Substitutions in a minibinder against a PilZ domain protein

A tryptophan on a β-strand lay at the heart of the binding site on this target, a PilZ domain-containing protein from Sphingomonadales. The structures and effects on binding described here were all computed, so they are plausible estimates rather than measurements.

Target sequence: MTSSTETTSRYQIVAQEDRCAPRASVAIPATLRPSGSSGFSVVVTDLSLAGFACQAVTGIKPGMLCWLTLPGLSGLQAEVVWNNGSMVGCAFARLLNQAVLDLVVSRYRMPQPPMG

Starting minibinder: QISLRENPEALARLIDGAEHLMAQGEIMEMKLSDDMRATLRRRGSRLDAVLRRGRETAIYRNFSVEELRRLPQ

A model of the two together, with the target as the first chain:
């Protein structure tokens, strides 16, 4: 059985050096829908296989479930992980498909992310 | 007693949140796991954090993201 062993291995990799993993700087017009609410138009500014960041919407807090709809895709389930007052970061319920990430990043990559 | 050693995903979330806070913002609220939350506060190039799990609280003061990355393997 392997549940505990994998955890150890992953932390060795992380501790070895920065996995300050590639987060694509993007500007993707999207809809963020917190559970139990209407959707809000947002711009996703960071996207990776594991999650995304966008501007904070009213009432969104860590621990809430939400759905992100990217252009041309069906909704992606996520959970709010952090809120710094102006931005939120969310983790996808399961990792994105690499091909989906590549497609979206190729269409929306920003050389100059929006500033406040 | 709050320990990140047994919660690799919580530590990864904390590092990621700290990196984002260093780029923008003064205070960040986080969910690190089903039962663990954190509040981070940026102090220039360094951070303070309060970690909570149920009734337990751990306070870390005046650390950097690099120091956080060096926490136990």
């Amino acid at each position: 059985m392997t549940s505990s062993t994998e955890t150890t291995s992953r932390y060795q990799i992380v501790a070895q050096e920065d996995r300050c993993a590639p987060r694509a700087s993007v500007a993707i017009p999207a809809t963020l829908r917190p559970s139990g609410s209407s959707g809000f138009s947002v711009v996703v500014t960071d996207l990776s296989l594991a999650g995304f960041a966008c501007q904070a919407v009213t009432g969104i807090k860590p621990g809430m479930l939400c759905w992100l709809t990217l252009p041309g895709l069906s909704g992606l389930q996520a959970e709010v992980v952090w809120n710094n007052g102006s931005m939120v970061g969310c983790a996808f319920a399961r990792l994105l498909n690499q091909a989906v990430l590549d497609l979206v990043v190729s269409r929306y990559r920003m050389p100059q992310p929006p500033m406040g | 007693q709050i320990s990140l050693r047994e919660n690799p995903e919580a530590l990864a979330r904390l590092i990621d949140g700290a990196e984002h806070l260093m780029a923008q913002g003064e205070i960040m609220e986080m969910k690190l796991s089903d039962d663990m939350r954190a509040t981070l506060r940026r102090r220039g190039s360094r951070l303070d954090a309060v970690l909570r799990r149920g009734r337990e609280t751990a306070i870390y003061r005046n650390f950097s993201v690099e120091e956080l990355r060096r926490l136990p393997q």

In the starting model, binder residues His20, Met28 and Met30 surrounded that tryptophan, Trp82. The binder's first strand paired with the target through backbone hydrogen bonds, from Glu29 to target Asn83 and from Lys31 to target Val81. Its first helix supplied salt bridges, from Arg13 to target Glu79 and from Asp16 to target Arg23. Each mutant was made from the running best, initially this design, and compared with it.

1. P8G/L11F/L21W ranked worse. In the first helix, Pro8 and Leu11 had rested against target Tyr11, while Leu21 grazed target Asn84. The mutant could not be placed reliably on the target. Glycine may have loosened the helix, or the aromatic rings may have been too bulky.

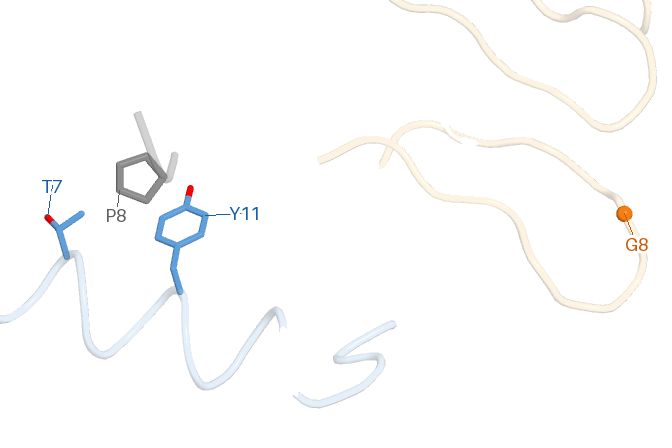
P8G is overlaid on the earlier pose near target Thr7 and Tyr11, with the old side chain gray, the new one orange and target residues blue. Only one of the repeated predictions is pictured each time, with dashes for its possible hydrogen bonds; the discussion ignores those that don't recur across predictions.

2. R13L/M28T lowered predicted affinity. Binder Arg13 had paired with target Glu79 and leaned on Val81, and binder Met28 had touched target Trp82 and Asn84. No dependable pose emerged, but leucine cannot form a salt bridge, which may explain part of the loss.

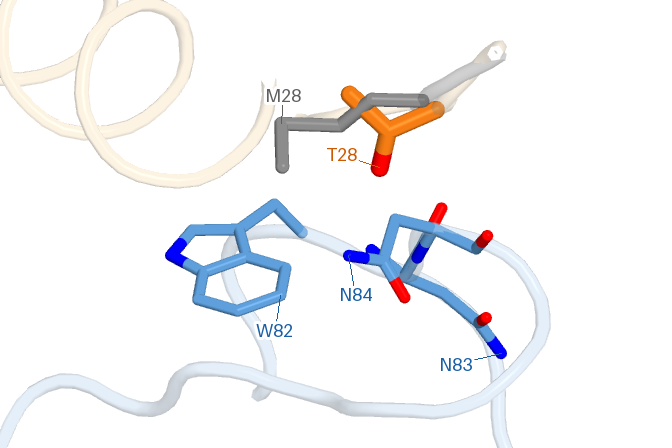
M28T is shown on the earlier pose beside target Trp82, Asn83 and Asn84.

3. With P8I/E19V, predicted binding was reduced. Binder Pro8 had contacted target Tyr11, whereas Glu19 had no stable partner. The mutant's placement was uncertain, though both new residues are β-branched and could have weakened the first helix.

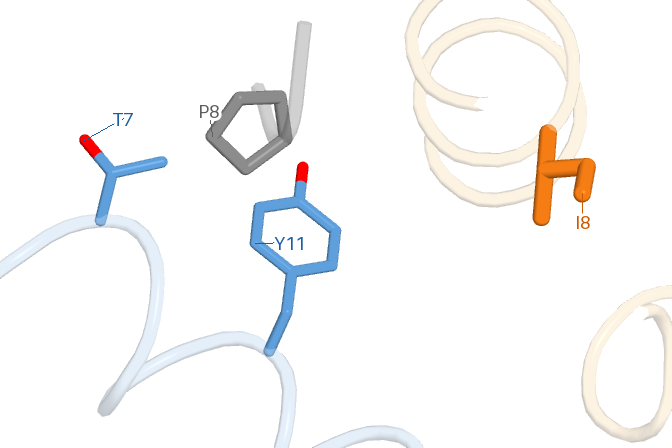
P8I is superimposed on the earlier pose near target Thr7 and Tyr11.

4. P8F/R13F/Q73Y was expected to reduce affinity. Aromatic rings replaced the proline beside target Tyr11, the arginine paired with target Glu79, and a terminal glutamine that only brushed the target. Losing the charge pair was a plausible cause, although there was no trustworthy pose to check.

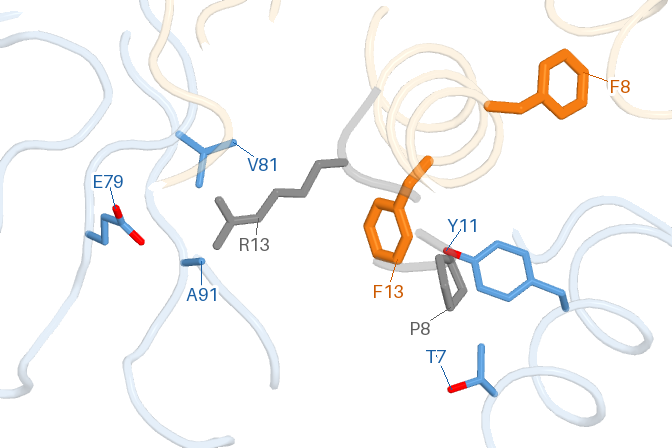
R13F and P8F appear on the earlier pose with target Tyr11, Glu79 and Val81.

5. Predicted affinity was lower for M28L/E29P/Q73R. Binder Glu29 had lain against target Pro62 and shared a backbone hydrogen bond with target Asn83. Proline lacks an amide hydrogen and fits strands poorly, so it may have disrupted that pairing, but the new contacts could not be established.

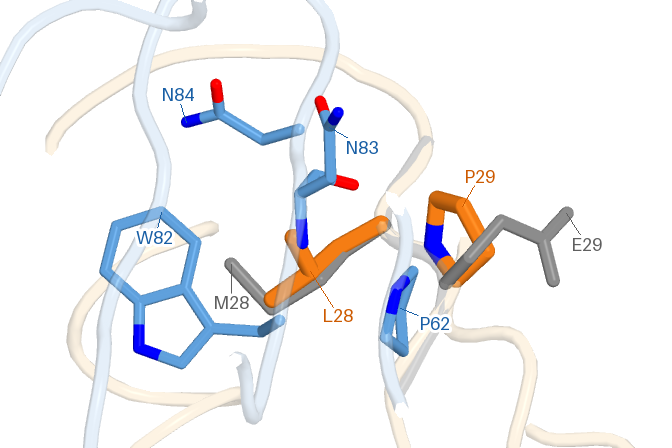
E29P and M28L are laid onto the earlier pose by target Pro62, Trp82 and Asn83.

6. P8F/R13I/Q24T ranked below the running best. In a binder loop, Gln24 had hydrogen bonded to target Asn84 and Ser86. The model found no convincing arrangement. Threonine may have been too short to reach Ser86, and isoleucine offered no charge for target Glu79.

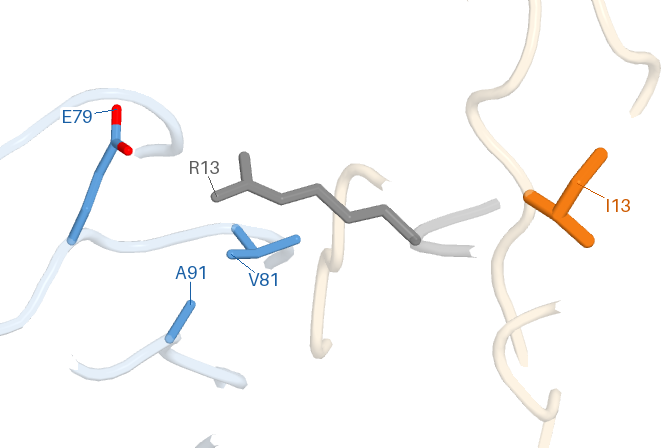
R13I is drawn on the earlier pose with target Glu79, Val81 and Ala91.

7. P8S/D16E/E19F reduced predicted binding. Binder Asp16 had formed a salt bridge with target Arg23, and glutamate carried the same charge on a longer arm. With two other changes in that helix and an unsettled pose, the cause remained unclear.

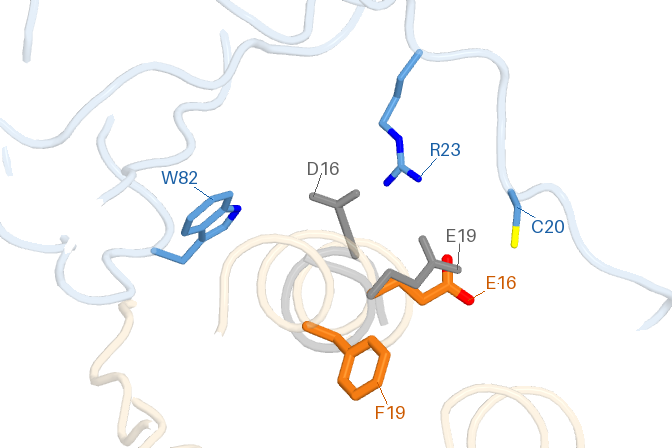
D16E and E19F are overlaid on the earlier pose near target Arg23 and Trp82.

8. D16M/M28A/E29Q was expected to enhance affinity and became the running best. The binder shifted, and its Met16 lay against target Trp82 and Gly89 in place of the salt bridge to Arg23. Binder Ala28 still touched target Asn84 but no longer reached Trp82, while Gln29 preserved the strand pairing. This mutant alone could not show which substitution helped.

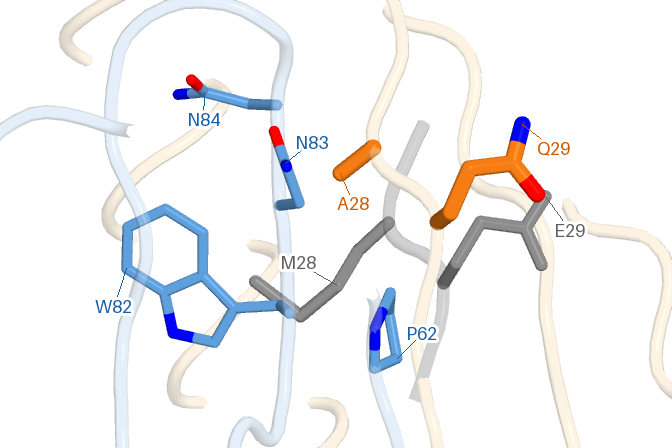
E29Q and M28A are shown with target Pro62, Trp82, Asn83 and Asn84.

9. M16D/Q29E improved predicted binding and was carried forward. The pose moved again. Binder Asp16 regained target Arg23 and also hydrogen bonded to Trp82, a natural pairing for a carboxylate and an indole NH. Binder Glu29 kept the same contacts, and Gln24 settled against target Ser86. These two reversions left M28A as the only difference from the start, isolating it as beneficial. Its small side chain may have let the binder seat better around the tryptophan.

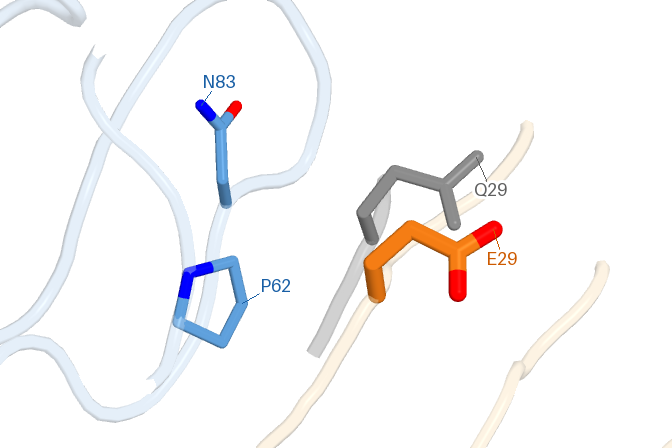
Q29E is shown beside target Pro62 and Asn83.

10. L11M/D16E/E19D ranked worse. In the running best, binder Glu19 had joined Asp16 in pairing with target Arg23. In the mutant's shifted pose, the shorter Asp19 lost that bridge, while Glu16 kept its own but gave up the hydrogen bond to target Trp82. Binder position 11 had no lasting contact in either design. Because the charges were unchanged, side-chain length probably mattered.

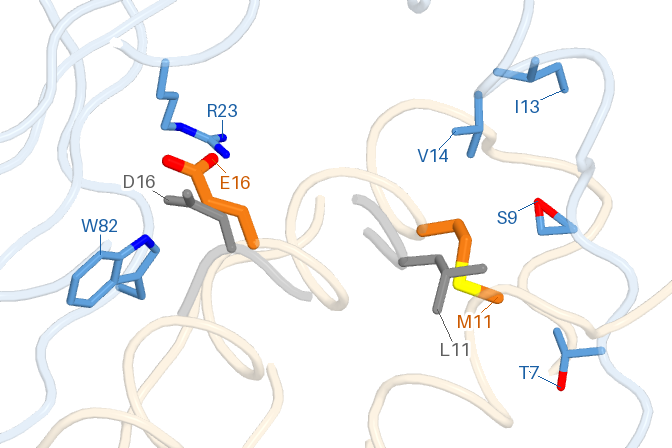
D16E and L11M appear with target residues including Ile13, Arg23 and Trp82.

11. For R5Q/E6P/R13N, predicted affinity was far lower. Binder Asn13 still touched target Val81, but the salt bridge to Glu79 was gone. The pose shifted, and binder Lys31 lost contact with target Gly63. Loop positions 5 and 6 hardly met the target before or after, making the arginine the likeliest explanation, although proline could also have altered the loop.

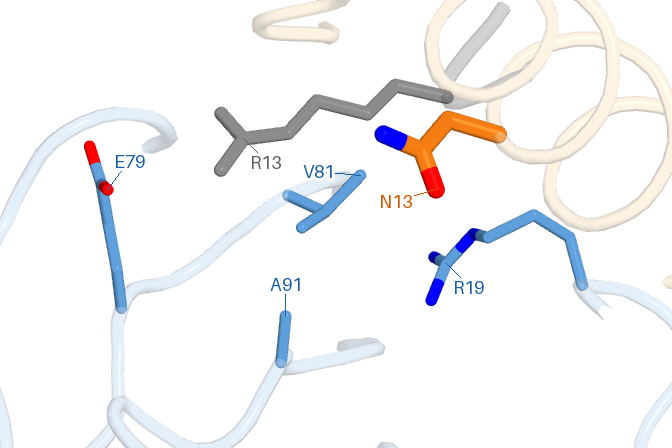
R13N is shown among target Arg19, Glu79, Val81 and Ala91.

12. Q24E/A28Q/R37H sharply reduced predicted binding. Binder Gln24 and Ala28 had engaged the target loop carrying Asn84 and Ser86, and Arg37, on the binder's second strand, had hydrogen bonded to the backbone of target Pro62. No reliable complex was obtained. Renewed bulk at position 28 may have undone the benefit of alanine, but either other substitution could have contributed.

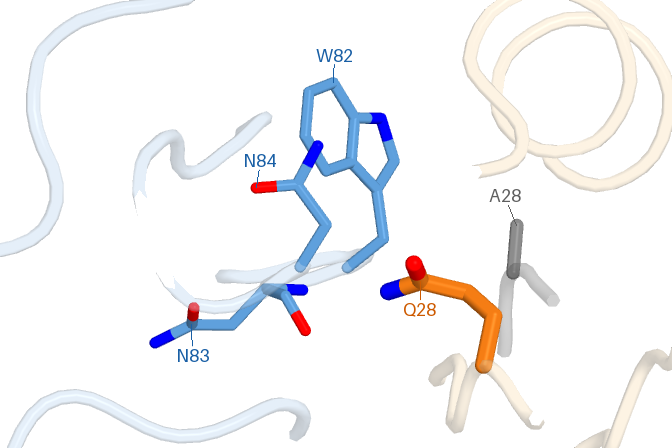
A28Q is drawn next to target Trp82, Asn83 and Asn84.

13. H20R/Q24D/M30F ranked far worse. Binder His20 and Met30 had both pressed against target Trp82, so a long cation and a rigid ring may have crowded it. Aspartate also shortened the side chain that had reached target Ser86. These remained guesses, since the mutant's position was poorly defined.

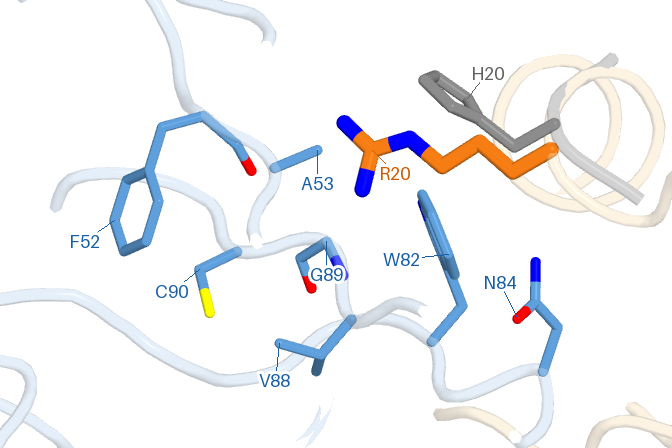
H20R is placed on the earlier pose near target Ala53, Trp82 and Gly89.

14. L71E/P72L was expected to reduce affinity greatly. Neither position, at the end of the binder's second helix, held a persistent target contact before or after. Binder Gln24 lost its packing against target Ser86, but the contacts did not explain so large a drop. A charge in place of Leu71 might have disturbed the binder's own fold.

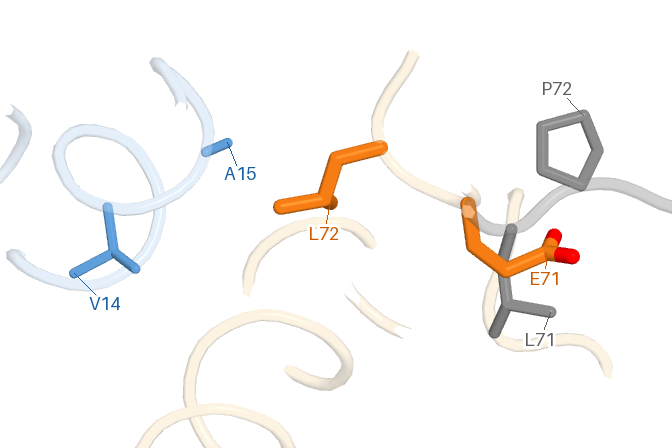
P72L and L71E are shown near target Val14 and Ala15, with the old binder laid onto the new pose.

15. Predicted affinity was higher with E9L/M30A/P72A, which became the running best. Binder Ala30 touched target Trp82 as methionine had, and binder His20 gained contact with target Ala53, although Lys31 lost its contact with target Gly63. Binder positions 9 and 72 remained without stable target partners. Less bulk beside the tryptophan may have let the helix settle closer, but M30A was never tested alone.

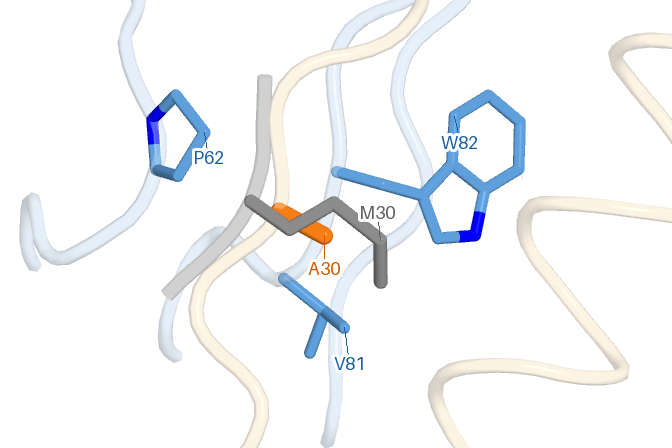
M30A is shown with target Pro62, Val81 and Trp82.

16. A12V/D16E/A30V ranked far below the running best. Binder Val12 picked up target Ala15, Val30 stayed against target Trp82, and Lys31 recovered target Gly63. However, binder Glu16 kept its bridge to Arg23 without the hydrogen bond to Trp82, and binder His20 lost both a hydrogen bond to target Asp46 and its contact with Ala53. The three larger side chains together probably spoiled the close fit around the tryptophan.

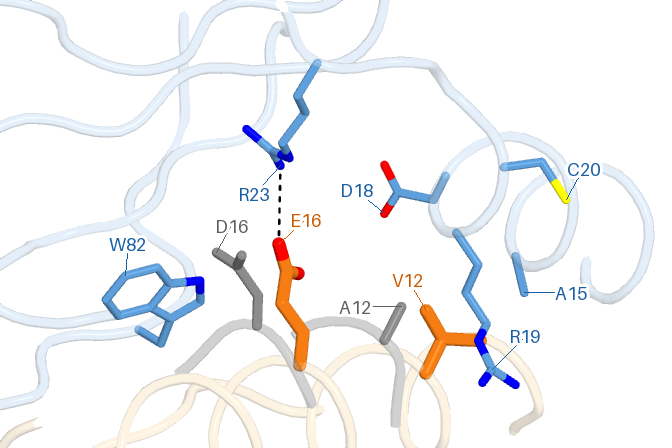
D16E and A12V appear with target Ala15, Asp18, Arg23 and Trp82.

The overall best was mutant 15, which carried E9L/M28A/M30A/P72A relative to the start. It ranked far better than the starting design, and its interface was predicted with confidence.

Final sequence: QISLRENPLALARLIDGAEHLMAQGEIAEAKLSDDMRATLRRRGSRLDAVLRRGRETAIYRNFSVEELRRLAQ

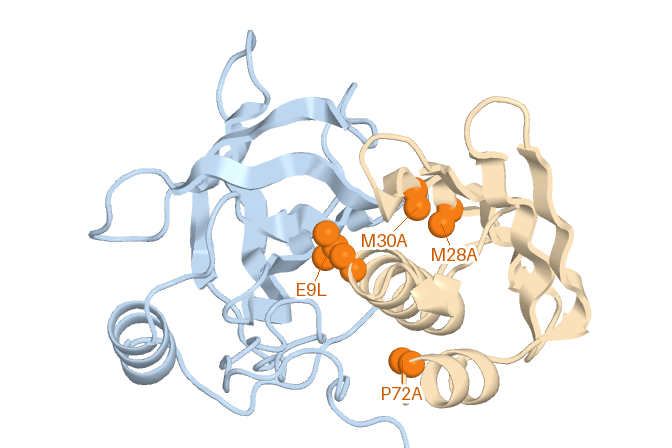
The final complex is shown with the target pale blue, the binder pale orange and the side chains that differ from the start as orange spheres.

The predictions favored a binder that paired its strand with the target through the backbones of positions 29 and 31 and kept small side chains near target Trp82. Alanine was preferred at binder position 28 and, on less direct evidence, at 30. On the helix, the best design used Arg13 for target Glu79, Asp16 for both Arg23 and Trp82, the longer Glu19 for Arg23, and His20 for Asp46, Ala53 and Trp82. Binder Gln24 and Arg37 added hydrogen bonds to the target's loops.

The predictions disfavored uncharged residues at binder position 13, glutamate at 16, proline in the pairing strand, added bulk around the tryptophan and the L71E/P72L pair. Each came from mutants with several substitutions, so the recurring losses at positions 13 and 16 were the firmest warnings.